User: How can an antibody grip a patch of helices and loops rich in lysine and asparagine, where charged tips, greasy stems and polar amides all need partners? The target is RNA polymerase subunit Rpo11 from a Candidatus Woesearchaeota archaeon.

Target: MEIRFIEDKKNSVTFEIEGVSHGFCNLLKEELVNDKNVKLATYRIDHPLVGVPRMKVEATDAKAVVKKAIKSLKKQVESFKTEAKKVK

Starting Fv: VH: EVQLVESGGGLVQPGGSLRLSCAASGFTFSDFWLDWVRQAPGKGLEWVADVNPNNGRTIYNQRFKGRFTLSVDRSKNTLYLQMNSLRAEDTAVYYCARPGDNPKYSAYWGQGTLVTVSS VL: DIQMTQSPSSLSASVGDRVTITCKASQDIESFLAWYQQKPGKAPKLLIYSADDLHTGVPSRFSGSGSGTDFTLTISSLQPEDFATYYCQQYYSNETTFGQGTKVEIK

This is the structural model for those sequences.
Amino acid sequence: MEIRFIEDKKNSVTFEIEGVSHGFCNLLKEELVNDKNVKLATYRIDHPLVGVPRMKVEATDAKAVVKKAIKSLKKQVESFKTEAKKVK
Amino acid sequence: EVQLVESGGGLVQPGGSLRLSCAASGFTFSDFWLDWVRQAPGKGLEWVADVNPNNGRTIYNQRFKGRFTLSVDRSKNTLYLQMNSLRAEDTAVYYCARPGDNPKYSAYWGQGTLVTVSS
Amino acid sequence: DIQMTQSPSSLSASVGDRVTITCKASQDIESFLAWYQQKPGKAPKLLIYSADDLHTGVPSRFSGSGSGTDFTLTISSLQPEDFATYYCQQYYSNETTFGQGTKVEIK
């Protein structure tokens, strides 16, 4: 997984994420659009076979909301792992 | 410029209903989340609910969901708060608020409308 | 639910005093914190957002600091127009919450 910033402003970031699936990008987008601190969150992959996912996020502190969303996803995964251990 | 004007407050009996209005002007109504925040006499601020007028997404303070319903009329640039099953504890000044450039903190406030729930 | 606790509940001060108000969050809210001023009979007025960013038109004697769970509003030299009640607000979660308020009174 490799992240490359195309736009890096306080109120707007655009970055590409190499080596991730549509599923991951969709999870991250959904977490961001659910957050009222986020004005805009979108992603696209220009070419489904060879394209790199590109994500755009607008917020007063665009990097802060992205970091927050990733932290939230990590907590959800850890919570799921804990529940999964309870299942035989 | 940016103006928010609340109306519809008044005296209502416990168990009654009341609909508050917030008329918005000076900005593009659908561009901003709009909030209701209340303040009981001598008490602090309490967030009630907000709505995104562009898509209708509504988030309620869990304490009020089920009794209070938020709606918008984009043709009148007006936000409504329908309050049902009112109780004495709902007595407060109700403010309509709009954020500045970020949708989460409230930069513009109306003057408030008083709701009194009393026998 | 994220609870915000302000200290003190009230204070008395003189013009020219340095005033410090604290706000404590029940969990880490990073810097998603705002401060408001409210005078009697008036709507609240935004002072600070993102814990330390001064809102447009707010005098520079107001400043904010902190992150995580502990936050501070400071008035470097209290003016007559600063006697009011001050509220903090977390907006880390979609269910935003306010502190109970701190009343600053004339000594």

Expert: Acids can pair with the tips, nonpolar groups can cover the stems, and amides can accept or donate hydrogen bonds. All structures and binding effects here are computed, not measured, and may be mistaken. H: and L: mark the heavy and light chains, each numbered sequentially; target residues have no prefix.

User: What do H:Lys104 to Arg and L:Glu30 to Ile do in the first round?

Expert: H:Lys104 rests against Lys36 and Asn37, while L:Glu30 grazes Ala64, Lys68 and Lys71. The predicted effect is neutral, so the start remains the incumbent, the best design so far. Arginine keeps both contacts, its charge near Lys36; isoleucine lies against Lys67 and Lys68.

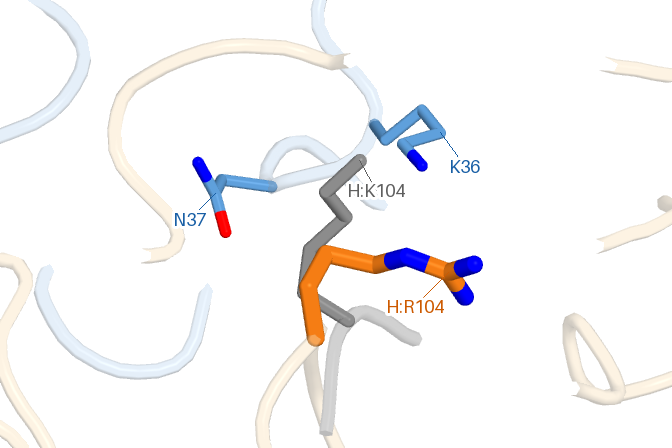
H:Lys104 to Arg beside Lys36 and Asn37, with the old side chain gray, the new orange and target residues blue. Only one of the repeated predictions is pictured each time, with dashes for its possible hydrogen bonds; the text follows the consensus of the predictions, so the two can differ.

User: And L:Tyr91 to Gly?

Expert: This CDR-L3 tyrosine hydrogen-bonds to Asn37 through its backbone. The mutation is predicted to impair binding, and no reliable structure emerges. Glycine could make the same bond, so that contact leaves the loss unexplained.

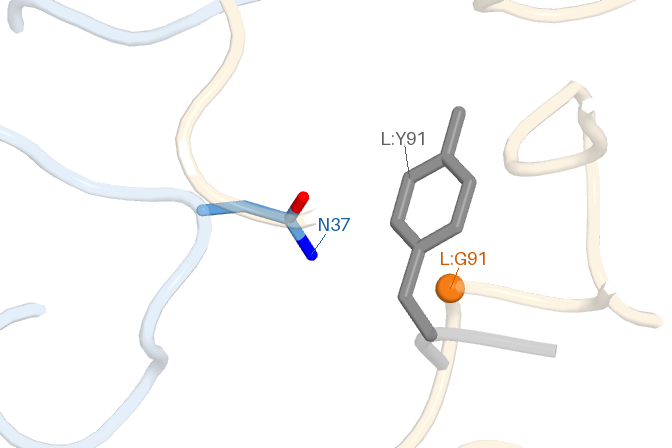
L:Tyr91 to Gly beside Asn37.

User: What about H:Asp50 to Asn, H:Ile59 to Arg and L:Phe32 to Tyr?

Expert: H:Asp50 forms a salt bridge with Lys36, H:Ile59 flanks that lysine, and L:Phe32 covers Asn37, Ala64, Val65 and Lys68. The predicted effect is strongly negative, with no dependable placement. Removing an acid and adding a cation beside Lys36 plausibly hurts, though no mutation is isolated.

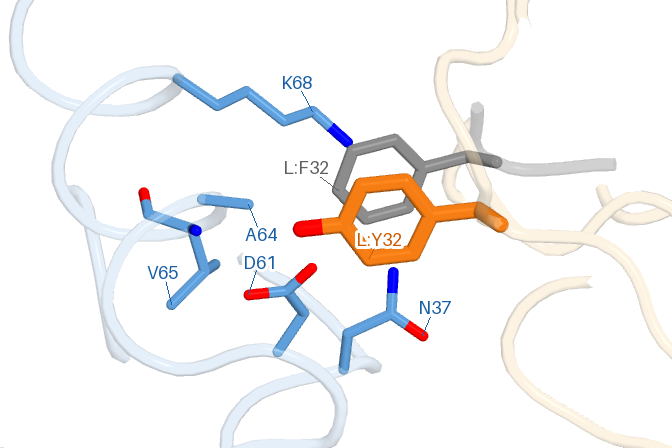
L:Phe32 to Tyr among Asn37, Ala64, Val65 and Lys68.

User: L:Phe32 to Gln alone?

Expert: The CDR-L1 ring spans Asn37 and the helix bearing Ala64. Replacing it is predicted to impair binding. The new geometry is uncertain, but a flexible amide probably covers this patch poorly.

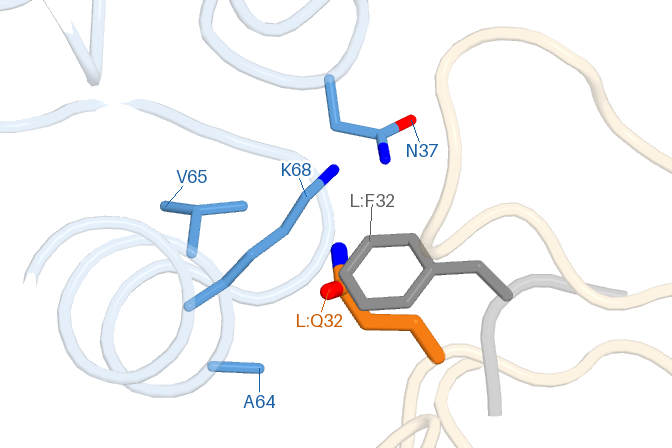
L:Phe32 to Gln near Asn37, Ala64, Val65 and Lys68.

User: Suppose H:Trp33 to Thr accompanies L:Phe32 to Gln?

Expert: The tryptophan presses on Lys36, the phenylalanine on neighbouring Asn37 and the helix. Here the predicted effect is strongly negative, leaving no trustworthy contacts. Since the loss exceeds that from glutamine alone, tryptophan's broad face likely helps shelter Lys36.

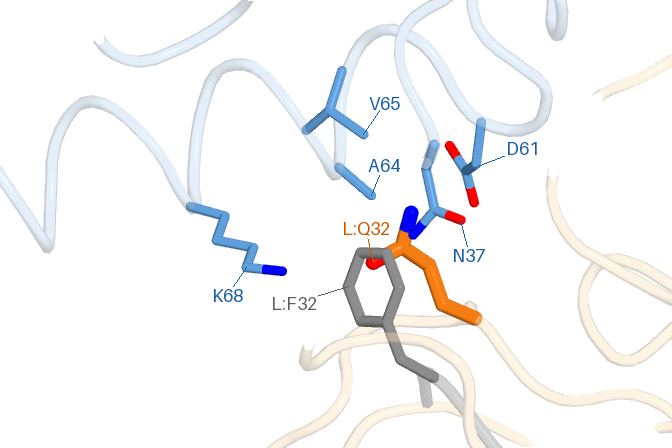
L:Phe32 to Gln with Asn37, Asp61, Ala64, Val65 and Lys68.

User: H:Ile59 to Gln with L:Tyr92 to Gln?

Expert: H:Ile59 touches Lys36; L:Tyr92 lies along Lys68 and makes a backbone hydrogen bond to it. The pair is predicted to impair binding severely. No convincing complex results, perhaps because both lysine stems lose nonpolar cover.

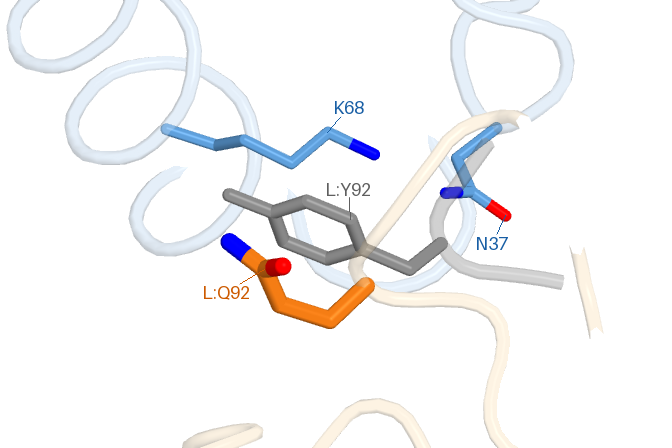
L:Tyr92 to Gln beside Asn37 and Lys68.

User: How about H:Pro103 to Asn, L:Asp53 to Ser and L:Tyr91 to Gly?

Expert: Only L:Tyr91 has a steady contact, its bond to Asn37. The combination is predicted to improve binding and becomes the incumbent. Glycine keeps that bond, H:Asn103 meets Thr60, L:Ser53 has no steady partner, and L:Asn94 gains a backbone bond to Lys36. Glycine alone is unfavorable, so its effect apparently depends on its companions, possibly through a reshaped CDR-H3.

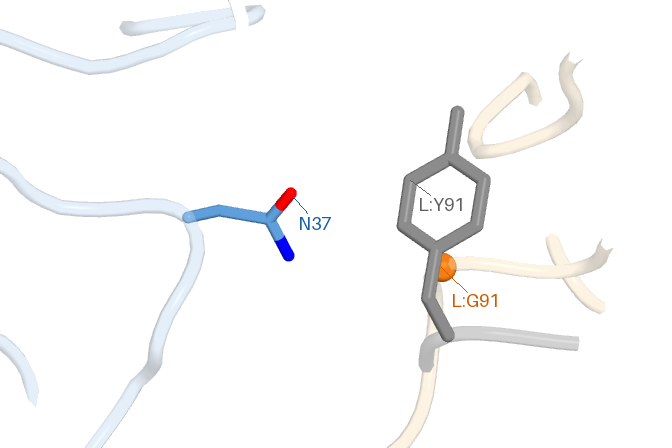
L:Tyr91 to Gly next to Asn37.

User: What if H:Arg57, H:Ile59 and H:Asn102 all change to Tyr?

Expert: H:Arg57 bonds to the Asn34 backbone, H:Ile59 flanks Lys36, and H:Asn102 brushes Asn11 and Thr60. The predicted effect is negative. H:Tyr59 takes over the Asn34 bond and still touches Lys36, but the other rings only skim the target. Lost packing on Asn34 may be the cost.

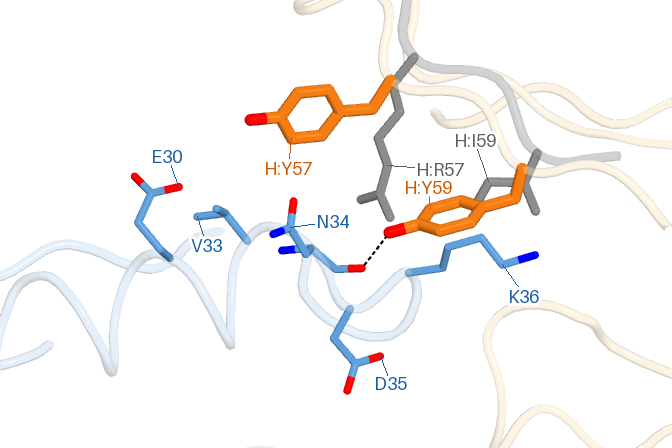
H:Arg57 to Tyr and H:Ile59 to Tyr around Val33, Asn34, Asp35 and Lys36.

User: L:Tyr92 to Glu and L:Asn94 to Trp?

Expert: L:Tyr92 holds Lys68, while L:Asn94 bonds to the backbones of Asn34 and Lys36. This round is predicted to impair binding greatly, and the arrangement is unresolved. An acid may be no substitute for the ring, and tryptophan probably cannot reproduce the small amide's bonds.

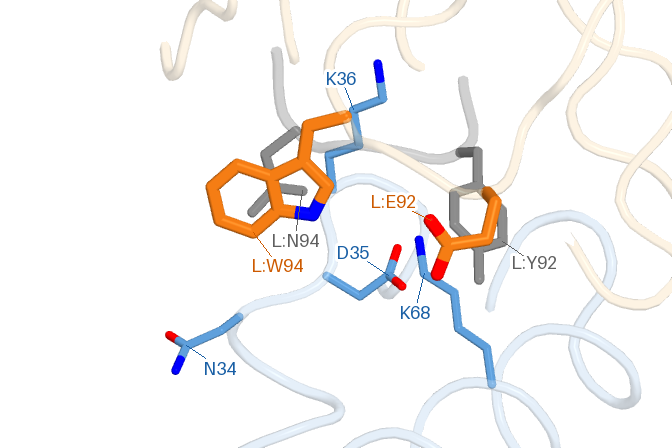
L:Asn94 to Trp and L:Tyr92 to Glu near Asn34, Lys36 and Lys68.

User: And H:Lys104 to Arg by itself?

Expert: The lysine now sits near Lys36, touches Asn37 and makes a backbone bond to Thr60. The predicted effect is positive, giving a new incumbent. Arginine adds packing against Lys36, which gains a salt bridge from H:Asp35 but loses its bond to the L:Asn94 backbone. Nearby acids plausibly offset the like charges.

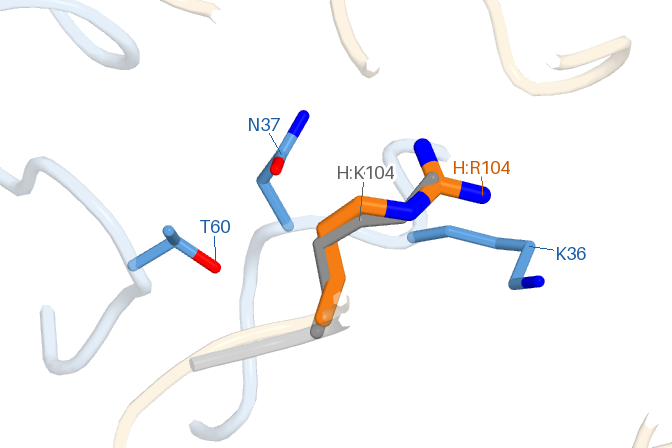
H:Lys104 to Arg with Lys36, Asn37 and Thr60.

User: What does L:Asn94 to Tyr do?

Expert: The amide bridges the Asn34 and Lys36 backbones. Its replacement is predicted to impair binding sharply. Tyrosine instead bonds to the Glu31 backbone and leans on Asn34 and Asp35, while CDR-H3 contacts at Thr60 rearrange. The ring seems too long to preserve the fit.

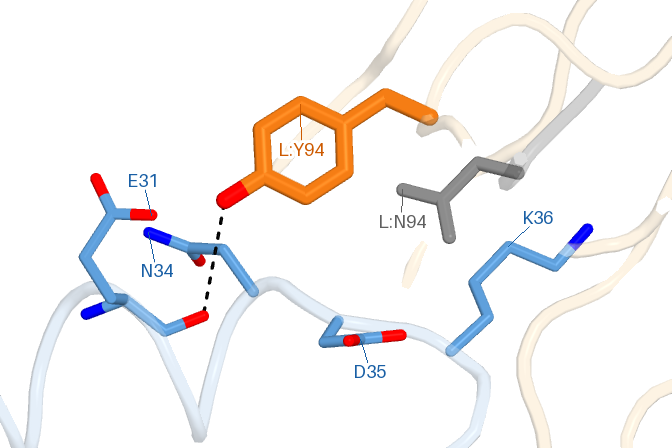
L:Asn94 to Tyr among Glu31, Asn34, Asp35 and Lys36.

User: H:Asp101 to Glu, H:Tyr105 to Thr and L:Phe32 to Ile?

Expert: H:Asp101 makes a backbone bond to Lys39, H:Tyr105 grazes Asn37 and Thr60, and L:Phe32 spans Asn37 and the helix. Together they have a negative predicted effect. The Lys39 bond and H:Asp35 salt bridge vanish, threonine lacks steady contact, and isoleucine reaches only Ala64. Any of these losses could contribute.

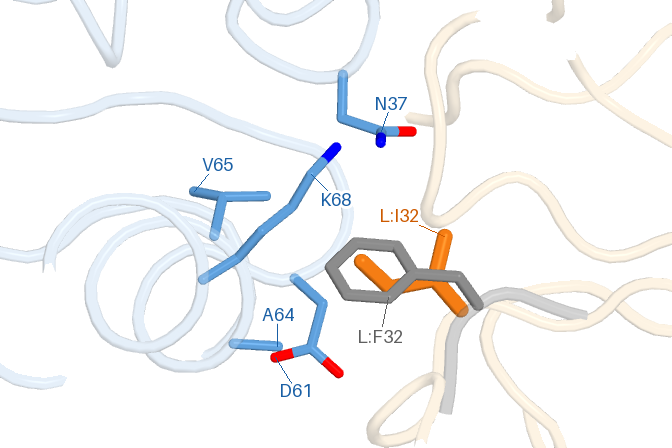
L:Phe32 to Ile near Asn37, Ala64, Val65 and Lys68.

User: H:Arg104 to Phe, L:Phe32 to Leu and L:Ser93 to Gly?

Expert: H:Arg104 contacts Lys36, Asn37 and Thr60, L:Phe32 covers its usual patch, and L:Ser93 brushes Lys68. These mutations are predicted to impair binding. H:Phe104 and L:Gly93 keep similar contacts, but leucine touches only Asp61 and Ala64. That shift may matter, as may losing the H:Asp35 bridge and the bond from L:Asn94 to Asn34.

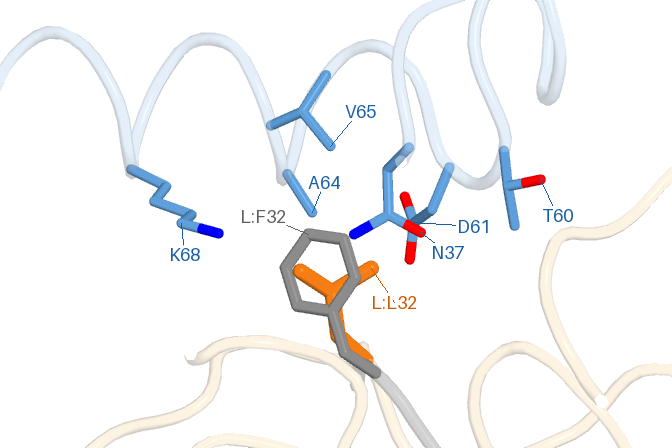
L:Phe32 to Leu with Asn37, Asp61, Ala64 and Val65.

User: L:Glu30 to Ile with L:Ser53 to Asp?

Expert: L:Glu30 now pairs with Lys71, and L:Ser53 just reaches Lys10. The predicted effect is neutral, so the incumbent stays. Isoleucine covers Lys67 and Lys68 and aspartate pairs with Lys10, perhaps balancing the lost salt bridges of L:Glu30 and H:Asp35.

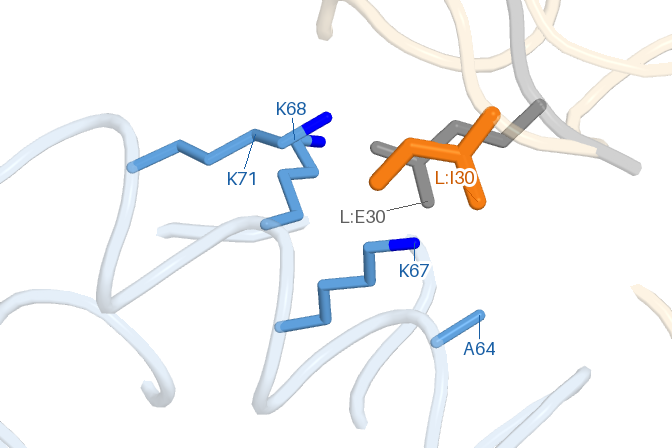
L:Glu30 to Ile beside Lys67, Lys68 and Lys71.

User: H:Pro99 to Gly with L:Glu30 to Leu?

Expert: H:Pro99 has no steady target contact; L:Glu30 pairs with Lys71. The mutations are predicted to improve binding, and both are kept. Leucine settles against Lys67 and Lys68, probably on their stems. Glycine makes no steady contact but might relax CDR-H3, so the credit cannot be divided.

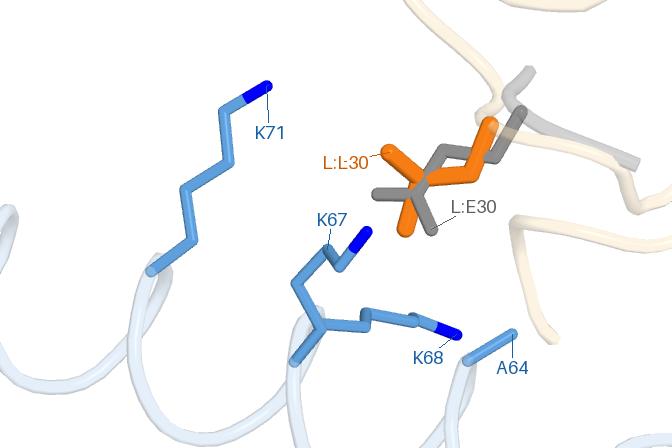
L:Glu30 to Leu beside Lys67, Lys68 and Lys71.

User: Which design is best overall?

Expert: This incumbent, carrying H:Pro99 to Gly, H:Pro103 to Asn, H:Lys104 to Arg, L:Glu30 to Leu, L:Asp53 to Ser and L:Tyr91 to Gly. It is predicted to improve binding greatly over the start, with moderate confidence in the modelled interface.

Sequence: VH: EVQLVESGGGLVQPGGSLRLSCAASGFTFSDFWLDWVRQAPGKGLEWVADVNPNNGRTIYNQRFKGRFTLSVDRSKNTLYLQMNSLRAEDTAVYYCARGGDNNRYSAYWGQGTLVTVSS VL: DIQMTQSPSSLSASVGDRVTITCKASQDILSFLAWYQQKPGKAPKLLIYSADSLHTGVPSRFSGSGSGTDFTLTISSLQPEDFATYYCQQGYSNETTFGQGTKVEIK

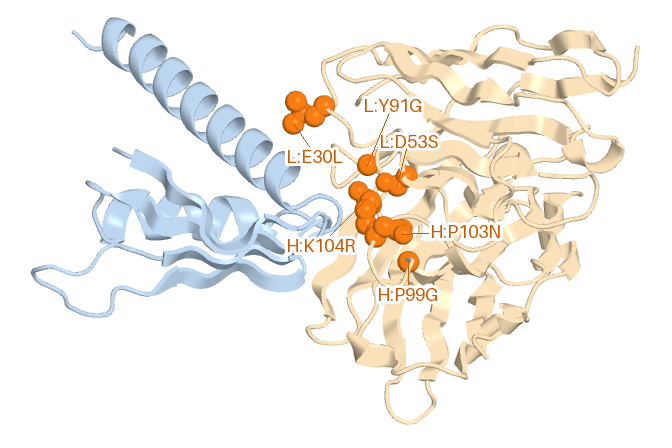
The final complex, with the target pale blue, the binder pale orange and side chains that differ from the start as orange spheres.

User: What does this target want from a binder?

Expert: The predictions favor enclosing Lys36 with an aromatic face at H:Trp33, acids at H:Asp35 and H:Asp50 and, in this setting, H:Arg104. They favor a small amide at L:Asn94 for the target's backbone, with H:Arg57 also holding Asn34. Along the helix they favor rings at L:Phe32 and L:Tyr92, while L:Asp28 pairs with Lys71. Nonpolar L:Leu30 fits there too, though its benefit is never isolated.

They disfavor a bulky replacement for L:Asn94, giving up L:Phe32 and, judging from combined mutations, stripping acids or nonpolar cover from around Lys36.